Substitutions in a minibinder against an HTH cro/C1-type domain-containing protein

The starting design was a helical minibinder of 94 residues, modelled with its fourth and fifth helices against an HTH cro/C1-type domain-containing protein. All structures and binding effects described here were computed, not measured.

Target sequence: MQVAKNLKLKLARVELDLTQGQLAEAVGVTRQTIGLIEAGKYNPSLSLCQSICRCLGKTLDQLFWEEEDGK

Starting design: GPTLKDFFDAIEERGVTDEEMNVLREVARDEDEEEFAYALKKKKLSKSERRNVKRVKEASEDLLDELLEEEDADEEFILMINRIADAMIEALNQ

Here is the predicted structure of the unmutated complex.
Amino acid sequence: MQVAKNLKLKLARVELDLTQGQLAEAVGVTRQTIGLIEAGKYNPSLSLCQSICRCLGKTLDQLFWEEEDGK
Amino acid sequence: GPTLKDFFDAIEERGVTDEEMNVLREVARDEDEEEFAYALKKKKLSKSERRNVKRVKEASEDLLDELLEEEDADEEFILMINRIADAMIEALNQ
């Protein structure tokens, strides 16, 4: 599975007027971790994904699910 | 590929002393590279150790910023430094 840029994460973060650093502080990682996730260069653990979702008020499928999963 | 020695050398070049690195070097002595970050994030830190680890974390973040601005920087090294910095954050948050 190829990791792509995560535009849904970036949009959700920007909607709440949060910087990458502010989100990083809230979830306990470096600001660079958030930037790498958004750029598709870092594959976050399930635990980190869940923390991000709680912080942004979103679900896993809203932020981390690829839309090509169709039938 | 990059090693823990490469990480420690790079941080020392930024002026972090051997004393400030003591916690991380102690963990590296007892664990292999794959377990280093996990062991570091579980480490319980005294007050003086927290100051030292904060200094290393700040140096690591500065190094990351510099490497991310370089178009030909080693991505494996960037990811390694970032994992170590995240582990330090977790240890500091305990």
């Amino acid at each position: 599975m190829q990791v792509a840029k995560n535009l849904k994460l970036k949009l959700a973060r920007v909607e709440l007027d949060l910087t990458q650093g502010q989100l990083a502080e809230a979830v306990g990682v470096t600001r660079q971790t958030i930037g790498l996730i958004e750029a598709g260069k870092y594959n976050p653990s399930l635990s980190l994904c869940q923390s991000i979702c709680r912080c942004l008020g979103k679900t896993l499928d809203q932020l981390f699910w690829e839309e090509e999963d169709g039938k | 590929g990059p090693t823990l020695k490469d990480f420690f050398d790079a941080i020392e070049e930024r002026g972090v002393t051997d004393e400030e690195m003591n916690v991380l070097r102690e963990v590296a002595r007892d664990e292999d590279e794959e377990e280093f970050a996990y062991a570091l994030k579980k480490k319980k830190l005294s007050k003086s150790e927290r100051r030292n680890v904060k200094r290393v974390k700040e140096a690591s973040e500065d190094l990351l910023d510099e490497l991310l601005e370089e178009e030909d920087a080693d991505e494996e090294f960037i990811l390694m430094i970032n994992r170590i910095a995240d582990a330090m954050i977790e240890a500091l948050n305990q």

On binder helix 4, Glu61, Leu64, Asp65 and Leu68 gathered around target Gln32, and Asp65 also paired with target Arg31. On helix 5, Asn82, Asp86 and Ile89 covered the target's Gly28–Thr30 loop and its helical Thr33 and Leu36, while Glu75 formed a salt bridge with target Lys41. Each trial was made from the best design so far, called the parent sequence.

Trial 1. Three binder residues on helix 5 were changed: Leu79 to Glu, Ala85 to Ile and Asn93 to Met. Leu79 had grazed target Leu36, Lys41 and Tyr42, Ala85 target Thr30, and Asn93 target Gly28. On this prediction, the substitutions would make binding far weaker. No reliable binding arrangement emerged, and the light original contacts did not reveal why.

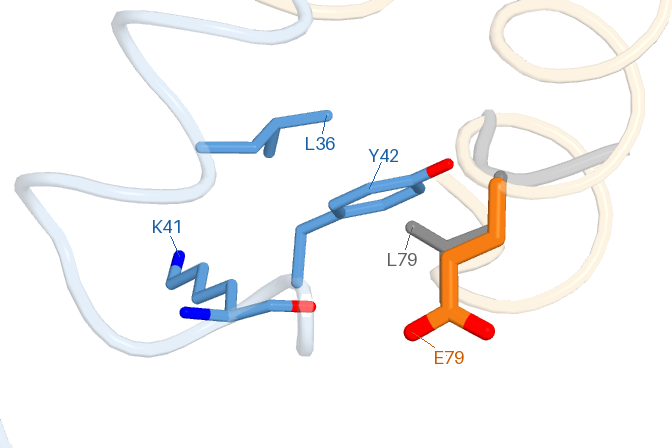
Leu79 to Glu, overlaid on the parent's pose near target Leu36, Lys41 and Tyr42, with the old side chain gray, the new one orange and target residues blue. Here and below, any dashes link polar atoms that lie close in one sampled model; the text counts only contacts that most of the models share.

Trial 2. This trial combined Leu79 to Phe, Ala85 to Met and Ile89 to Met. The first two positions had met the target only lightly, whereas Ile89 had rested against target Gly28, Val29 and Thr30. Predicted affinity worsened greatly. The variant could not be placed with confidence, perhaps because longer or bulkier side chains fitted this surface poorly.

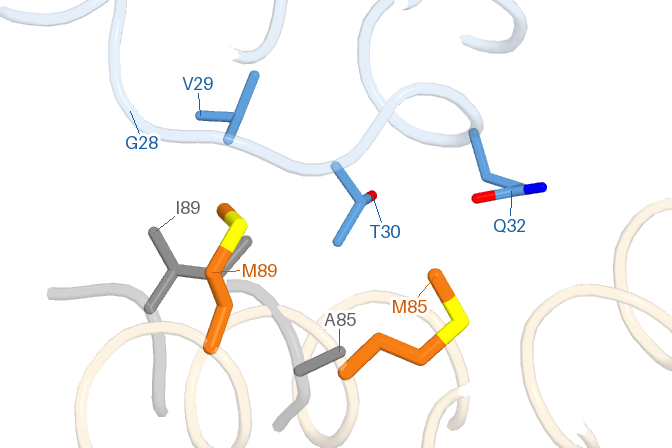
Ile89 to Met and Ala85 to Met, with target Gly28, Val29, Thr30 and Gln32.

Trial 3. Asp65 to Ser was paired with Ile89 to Ala. Asp65 had made a salt bridge with target Arg31 and a hydrogen bond with Gln32, and Ile89 had covered the target's Gly28–Thr30 loop. In silico, affinity declined steeply relative to the parent sequence. No dependable complex was found. Losing the negative charge, the nonpolar cover or both could have been responsible.

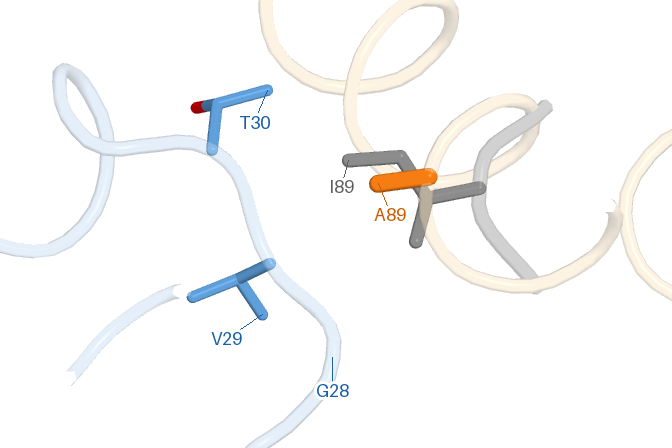
Ile89 to Ala beside target Gly28, Val29 and Thr30.

Trial 4. The substitutions were Glu61 to Asp, Glu75 to Phe and Leu79 to Ala. The backbone of Glu61 had hydrogen-bonded to target Gln32, Glu75 had paired with target Lys41, and Leu79 had brushed the patch around that lysine. Binding was predicted to be much weaker. The binder's position became uncertain, and the cause could not be assigned to any one substitution.

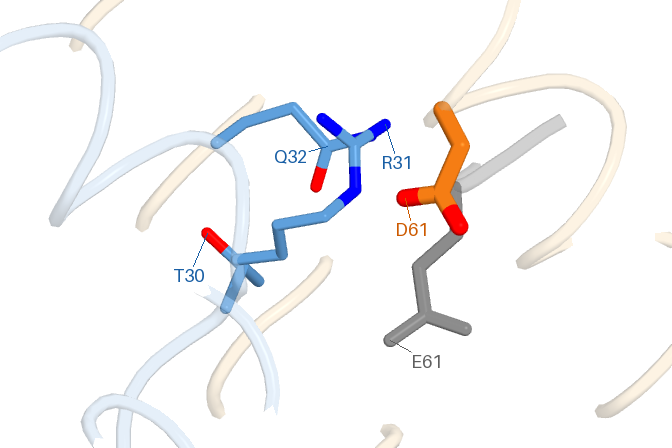
Glu61 to Asp near target Thr30, Arg31 and Gln32.

Trial 5. Asp65 to Gln, Leu68 to Ser and Leu79 to Ile were made together. Asp65 had engaged target Arg31 and Gln32, Leu68 had lain against Gln32, and Leu79 had skimmed target Leu36, Lys41 and Tyr42. Computed affinity fell sharply. As in trial 3, a variant without the charge at position 65 had no trustworthy placement, although the small, polar Ser68 may also have cost packing.

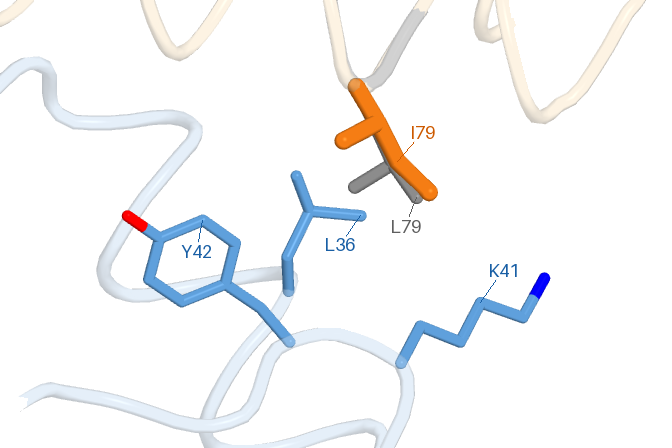
Leu79 to Ile, overlaid on the parent's pose beside target Leu36, Lys41 and Tyr42.

Trial 6. Glu75 to Gln was combined with Ala85 to Ile. Glu75 had formed the salt bridge to target Lys41, and Ala85 had just reached target Thr30. In silico, the variant's affinity dropped far below that of the parent sequence. Its arrangement on the target was unresolved. Gln removed a charge and Ile added branched bulk near the target loop, and either might have mattered.

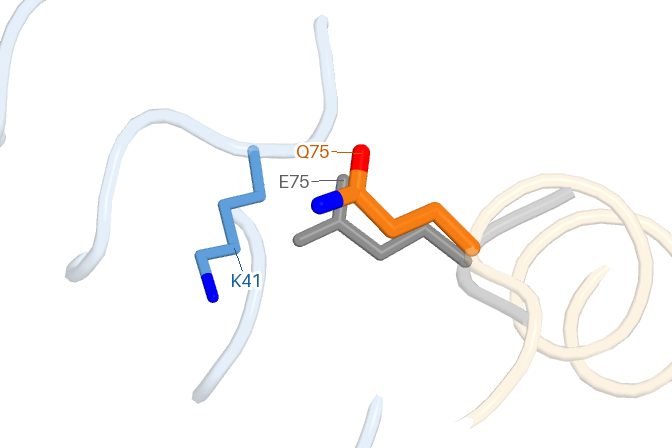
Glu75 to Gln, overlaid on the parent's pose near target Lys41.

Trial 7. Asn82 to Arg was tested with Ala85 to Ile. Asn82 had hydrogen-bonded to target Thr30 and Thr33 and packed against Thr33 and Leu36, next to the slight contact of Ala85 with Thr30. On this prediction, the pair would weaken binding greatly. No credible complex resulted. Both side chains grew, which suggested crowding, and every variant with Ile85 had fared similarly.

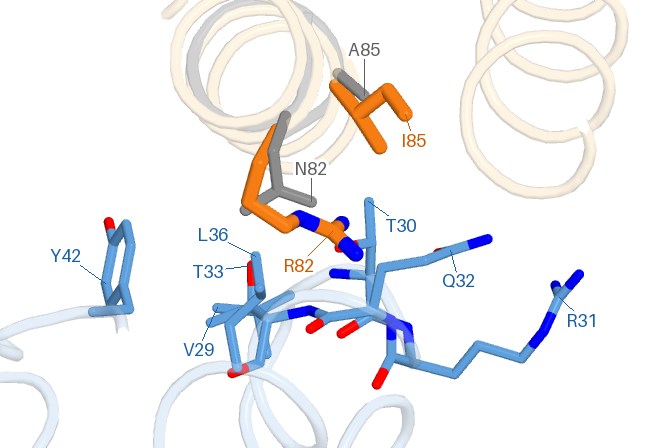
Asn82 to Arg and Ala85 to Ile, overlaid on the parent's pose near target Thr30, Gln32, Thr33 and Leu36.

Trial 8. The substitutions were Asn22 to Ala on helix 2 and Glu90 to Ala on helix 5. Neither residue had made lasting contact with the target. Predicted affinity improved, and the variant became the parent sequence. Neither alanine engaged the target, and the salt bridge from Glu75 to target Lys41 was lost, so contacts did not explain the gain. Alanine's preference for helices may have helped.

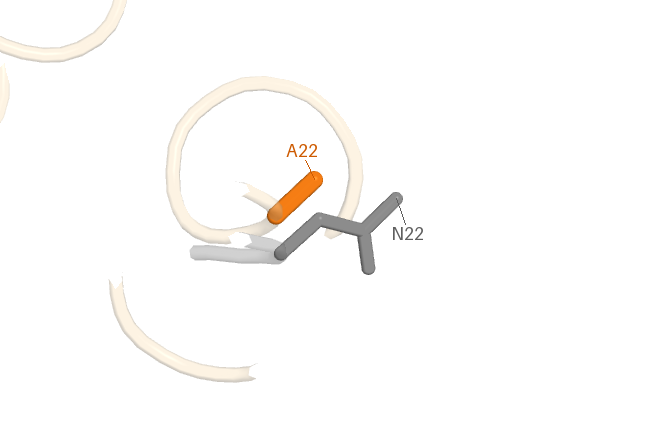
Asn22 to Ala, with no target residue close enough to draw.

Trial 9. Glu49 to Gln on helix 4 accompanied Glu71 to Gly in a loop. Neither glutamate had engaged the target consistently. In silico, affinity was on par with the parent sequence, which was retained. The new residues also stayed clear of the target, probably explaining why these charges were dispensable.

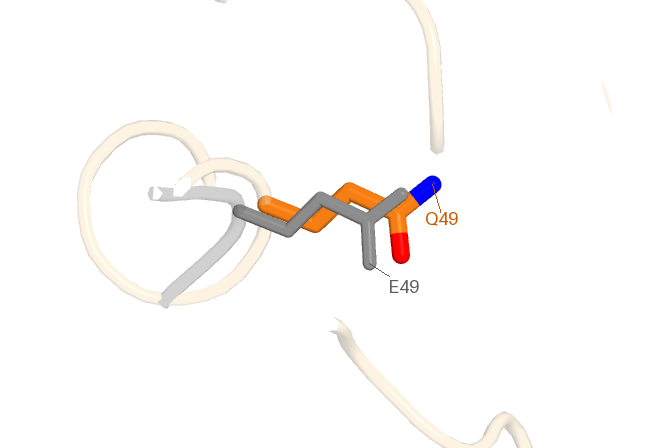
Glu49 to Gln, with no target residue within drawing range.

Trial 10. Glu75 to Asp was paired with Leu79 to Met. In this parent, Glu75 had only grazed target Lys41, and Leu79 had lightly touched target Leu36, Lys41 and Tyr42. The substitutions were predicted to make binding weaker. Met79 settled against Tyr42, while the shorter Asp75 made no lasting target contact. The added packing evidently did not ensure a gain, and the source of the loss was unclear.

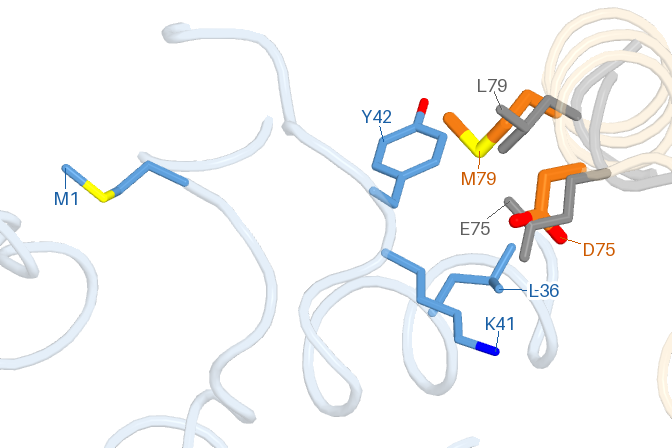
Leu79 to Met and Glu75 to Asp, with target Leu36, Lys41 and Tyr42.

Trial 11. Glu61 to Thr and Leu64 to Asn were introduced on helix 4. Both original residues had met target Gln32, Glu61 through its backbone and Leu64 by packing. Modelled affinity worsened markedly. The binder had no well-defined placement. Thr and Asn both favor helices less than the residues they replaced, which may have unsettled this segment.

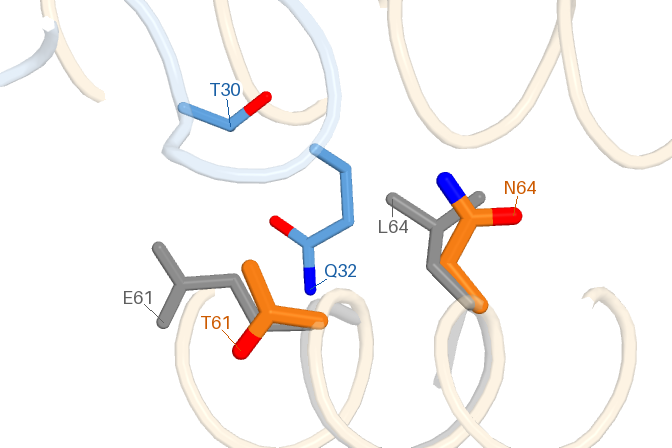
Glu61 to Thr and Leu64 to Asn near target Thr30 and Gln32.

Trial 12. The same contacts with target Gln32 were varied by Glu61 to Lys and Leu64 to Ile. In silico, affinity declined steeply relative to the parent sequence. The complex was again unresolved. Lys brought positive charge toward the region of target Arg31, and Ile branches closer to the backbone than Leu, so either might have disturbed the fit.

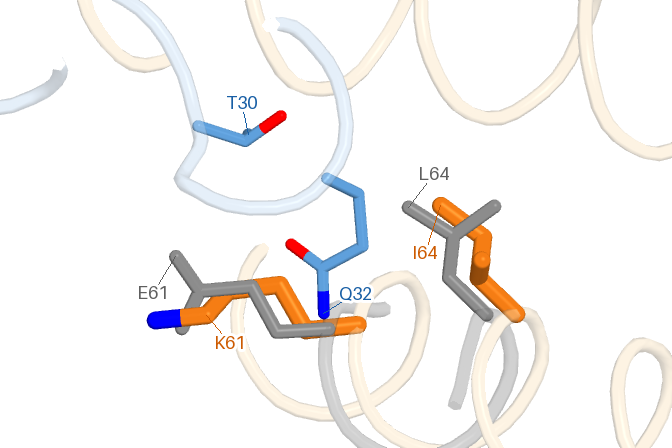
Glu61 to Lys and Leu64 to Ile near target Thr30 and Gln32.

Trial 13. This trial combined Glu13 to Lys on helix 1, Asp32 to Gly in a binder loop and Ile81 to Val on helix 5. None had been in regular contact with the target. On this prediction, binding would be about the same, and the parent sequence was kept. The replacements also lay outside the interface, which probably accounted for the tolerance.

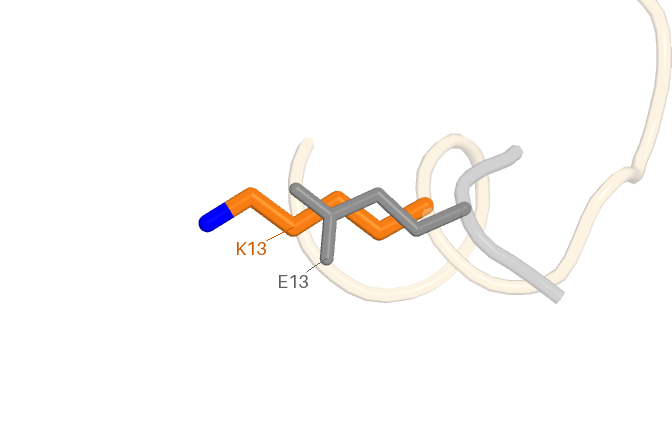
Glu13 to Lys, with no target residue near enough to show.

Trial 14. Glu31 to Gln and Glu71 to Gly, both in binder loops without sustained target contacts, were combined with Asn82 to Ala. Asn82 had hydrogen-bonded to target Thr30 and Thr33 and leaned on Leu36. Predicted affinity improved greatly, and the variant became the parent sequence. Ala82 only brushed target Thr33, Leu36 and Tyr42, but binder Ile78 now packed against Leu36, and binder Leu79 and Arg83 against Tyr42. The loop residues remained out of contact. The small side chain may have let helix 5 settle closer, although its effect was not isolated.

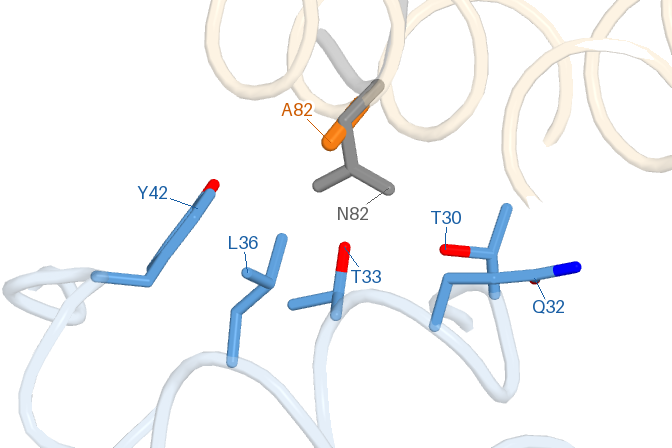
Asn82 to Ala among target Thr30, Thr33, Leu36 and Tyr42.

Trial 15. The substitutions were Glu61 to Ala, Leu64 to Val and Asn93 to Lys. The first two residues had contacted target Gln32, and Asn93 had grazed target Gly28. In silico, affinity fell far below that of the parent sequence. Val64 still packed against Gln32, as Asp65 now did, but position 61 lost its backbone hydrogen bond and Leu68 shifted from Gln32 to target Leu36. Lys93 skimmed target Glu25 and Gly28. The pattern suggested a less favorable seating of helix 4.

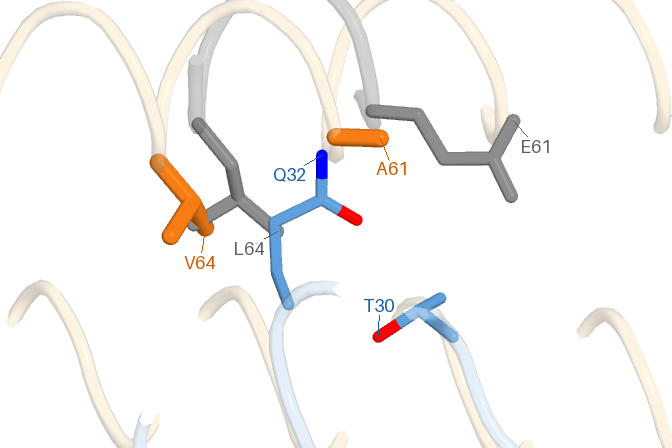
Glu61 to Ala and Leu64 to Val beside target Thr30 and Gln32.

Trial 16. Leu79 to Phe, Asp86 to Glu and Ile89 to Arg were made together. Leu79 had rested on target Tyr42, and Ile89 on the target's Gly28–Thr30 loop. Asp86 had hydrogen-bonded to target Thr33 and to the side chain and backbone of Thr30, while packing against Val29 and Thr33. Binding was predicted to be far weaker. No reliable arrangement was obtained, possibly because larger residues could not reproduce these close contacts.

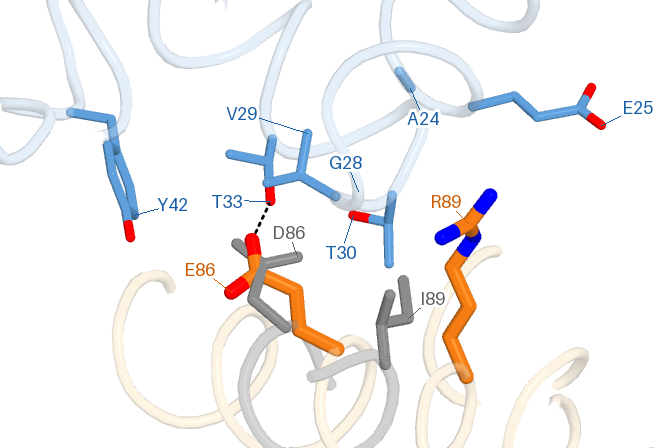
Asp86 to Glu and Ile89 to Arg, with target Gly28, Val29, Thr30 and Thr33.

Trial 17. Binder Gln31 to Glu and Ala82 to Asn restored two starting residues. Gln31 had made no lasting target contact, and Ala82 had lightly touched target Thr33, Leu36 and Tyr42. Computed affinity worsened greatly. Asn82 regained its hydrogen bonds to target Thr30 and Thr33 and its contact with Leu36, but the packing by Ile78, Leu79 and Arg83 disappeared. Gly71 was still present, so it was not sufficient for the gain in trial 14. Position 82 was the likelier cause, since position 31 stayed out of contact, but the two were never separated.

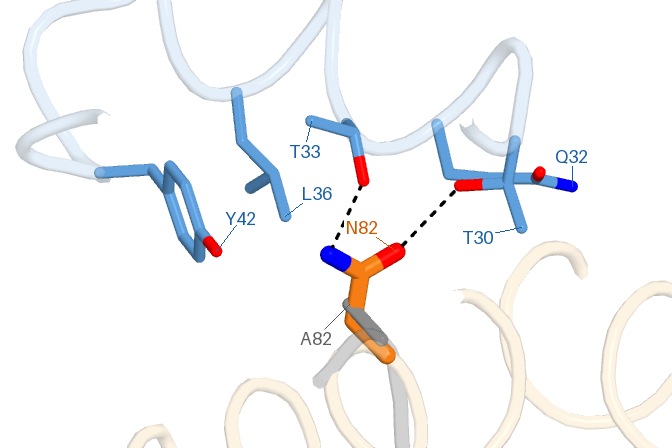
Ala82 to Asn among target Thr30, Thr33, Leu36 and Tyr42.

Trial 18. Glu75 to Gln was paired with Asp86 to Glu. Glu75 had only brushed target Lys41, whereas Asp86 had hydrogen-bonded to target Thr30 and Thr33. In silico, affinity declined sharply relative to the parent sequence. The variant could not be placed reliably. Glu keeps the charge of Asp but is one carbon longer, which may have put the carboxylate out of register with the threonines.

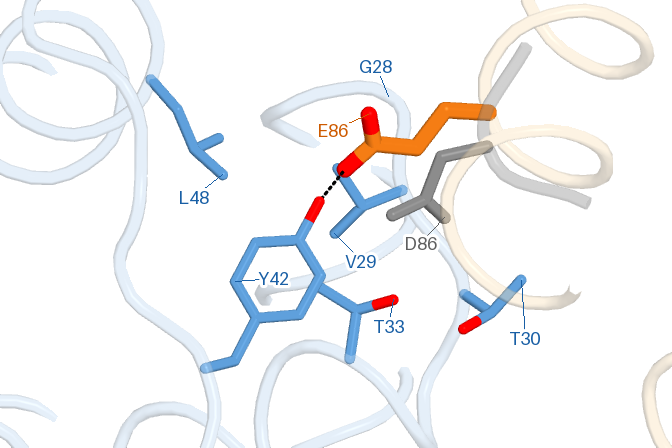
Asp86 to Glu near target Val29, Thr30 and Thr33.

Trial 19. Leu64 to Phe was combined with Glu75 to Gln and Asp86 to Glu. The original residues had respectively packed against target Gln32, grazed Lys41, and bonded to Thr30 and Thr33. On this prediction, binding would be much weaker. No dependable complex emerged. The last two substitutions had already had this effect in trial 18, so little could be inferred about Phe64.

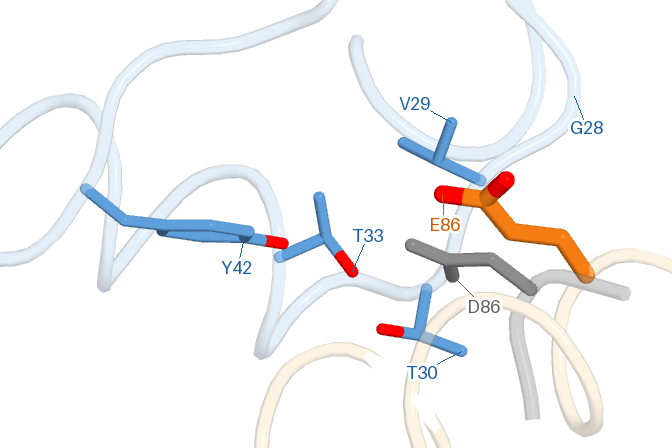
Asp86 to Glu, with target Gly28, Val29, Thr30, Thr33 and Tyr42.

The best design overall came from trial 14 and carried Asn22 to Ala, Glu31 to Gln, Glu71 to Gly, Asn82 to Ala and Glu90 to Ala. Its interface was modelled with confidence, and its predicted binding was far stronger than that of the starting design.

Final design: GPTLKDFFDAIEERGVTDEEMAVLREVARDQDEEEFAYALKKKKLSKSERRNVKRVKEASEDLLDELLEEGDADEEFILMIARIADAMIAALNQ

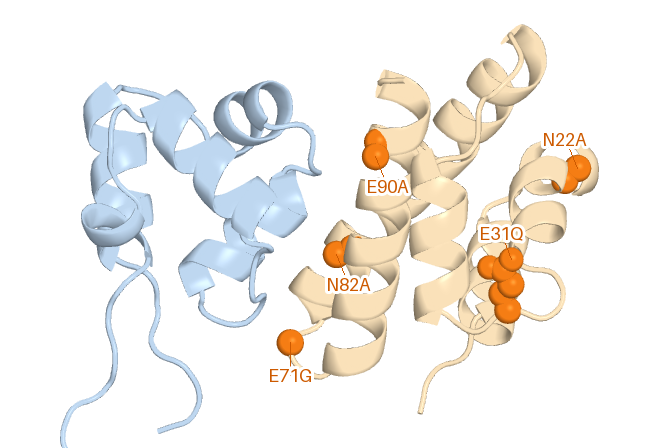
The whole final complex, with the target pale blue, the binder pale orange and the side chains that differ from the start as orange spheres.

The predictions favored a binder that surrounded target Gln32 with Glu61, Leu64, Asp65 and Leu68, with the acidic Asp65 also pairing with target Arg31. On helix 5, they favored the short carboxylate of Asp86 at target Thr30 and Thr33, and the nonpolar Ile89 over the target's Gly28–Thr30 loop. A small residue at position 82 appeared more useful than a hydrogen-bonding one, since it coincided with Ile78 packing against target Leu36 and with Leu79 and Arg83 packing against target Tyr42. The salt bridge to target Lys41 was not required, although no variant that replaced Glu75 did well.

Because substitutions always came in groups, the cautions applied to combinations. The predictions disfavored variants that added bulk at positions 82 or 85, lengthened Asp86, removed the charge of Asp65, or replaced Glu61, Leu64, Leu68, Leu79 or Ile89.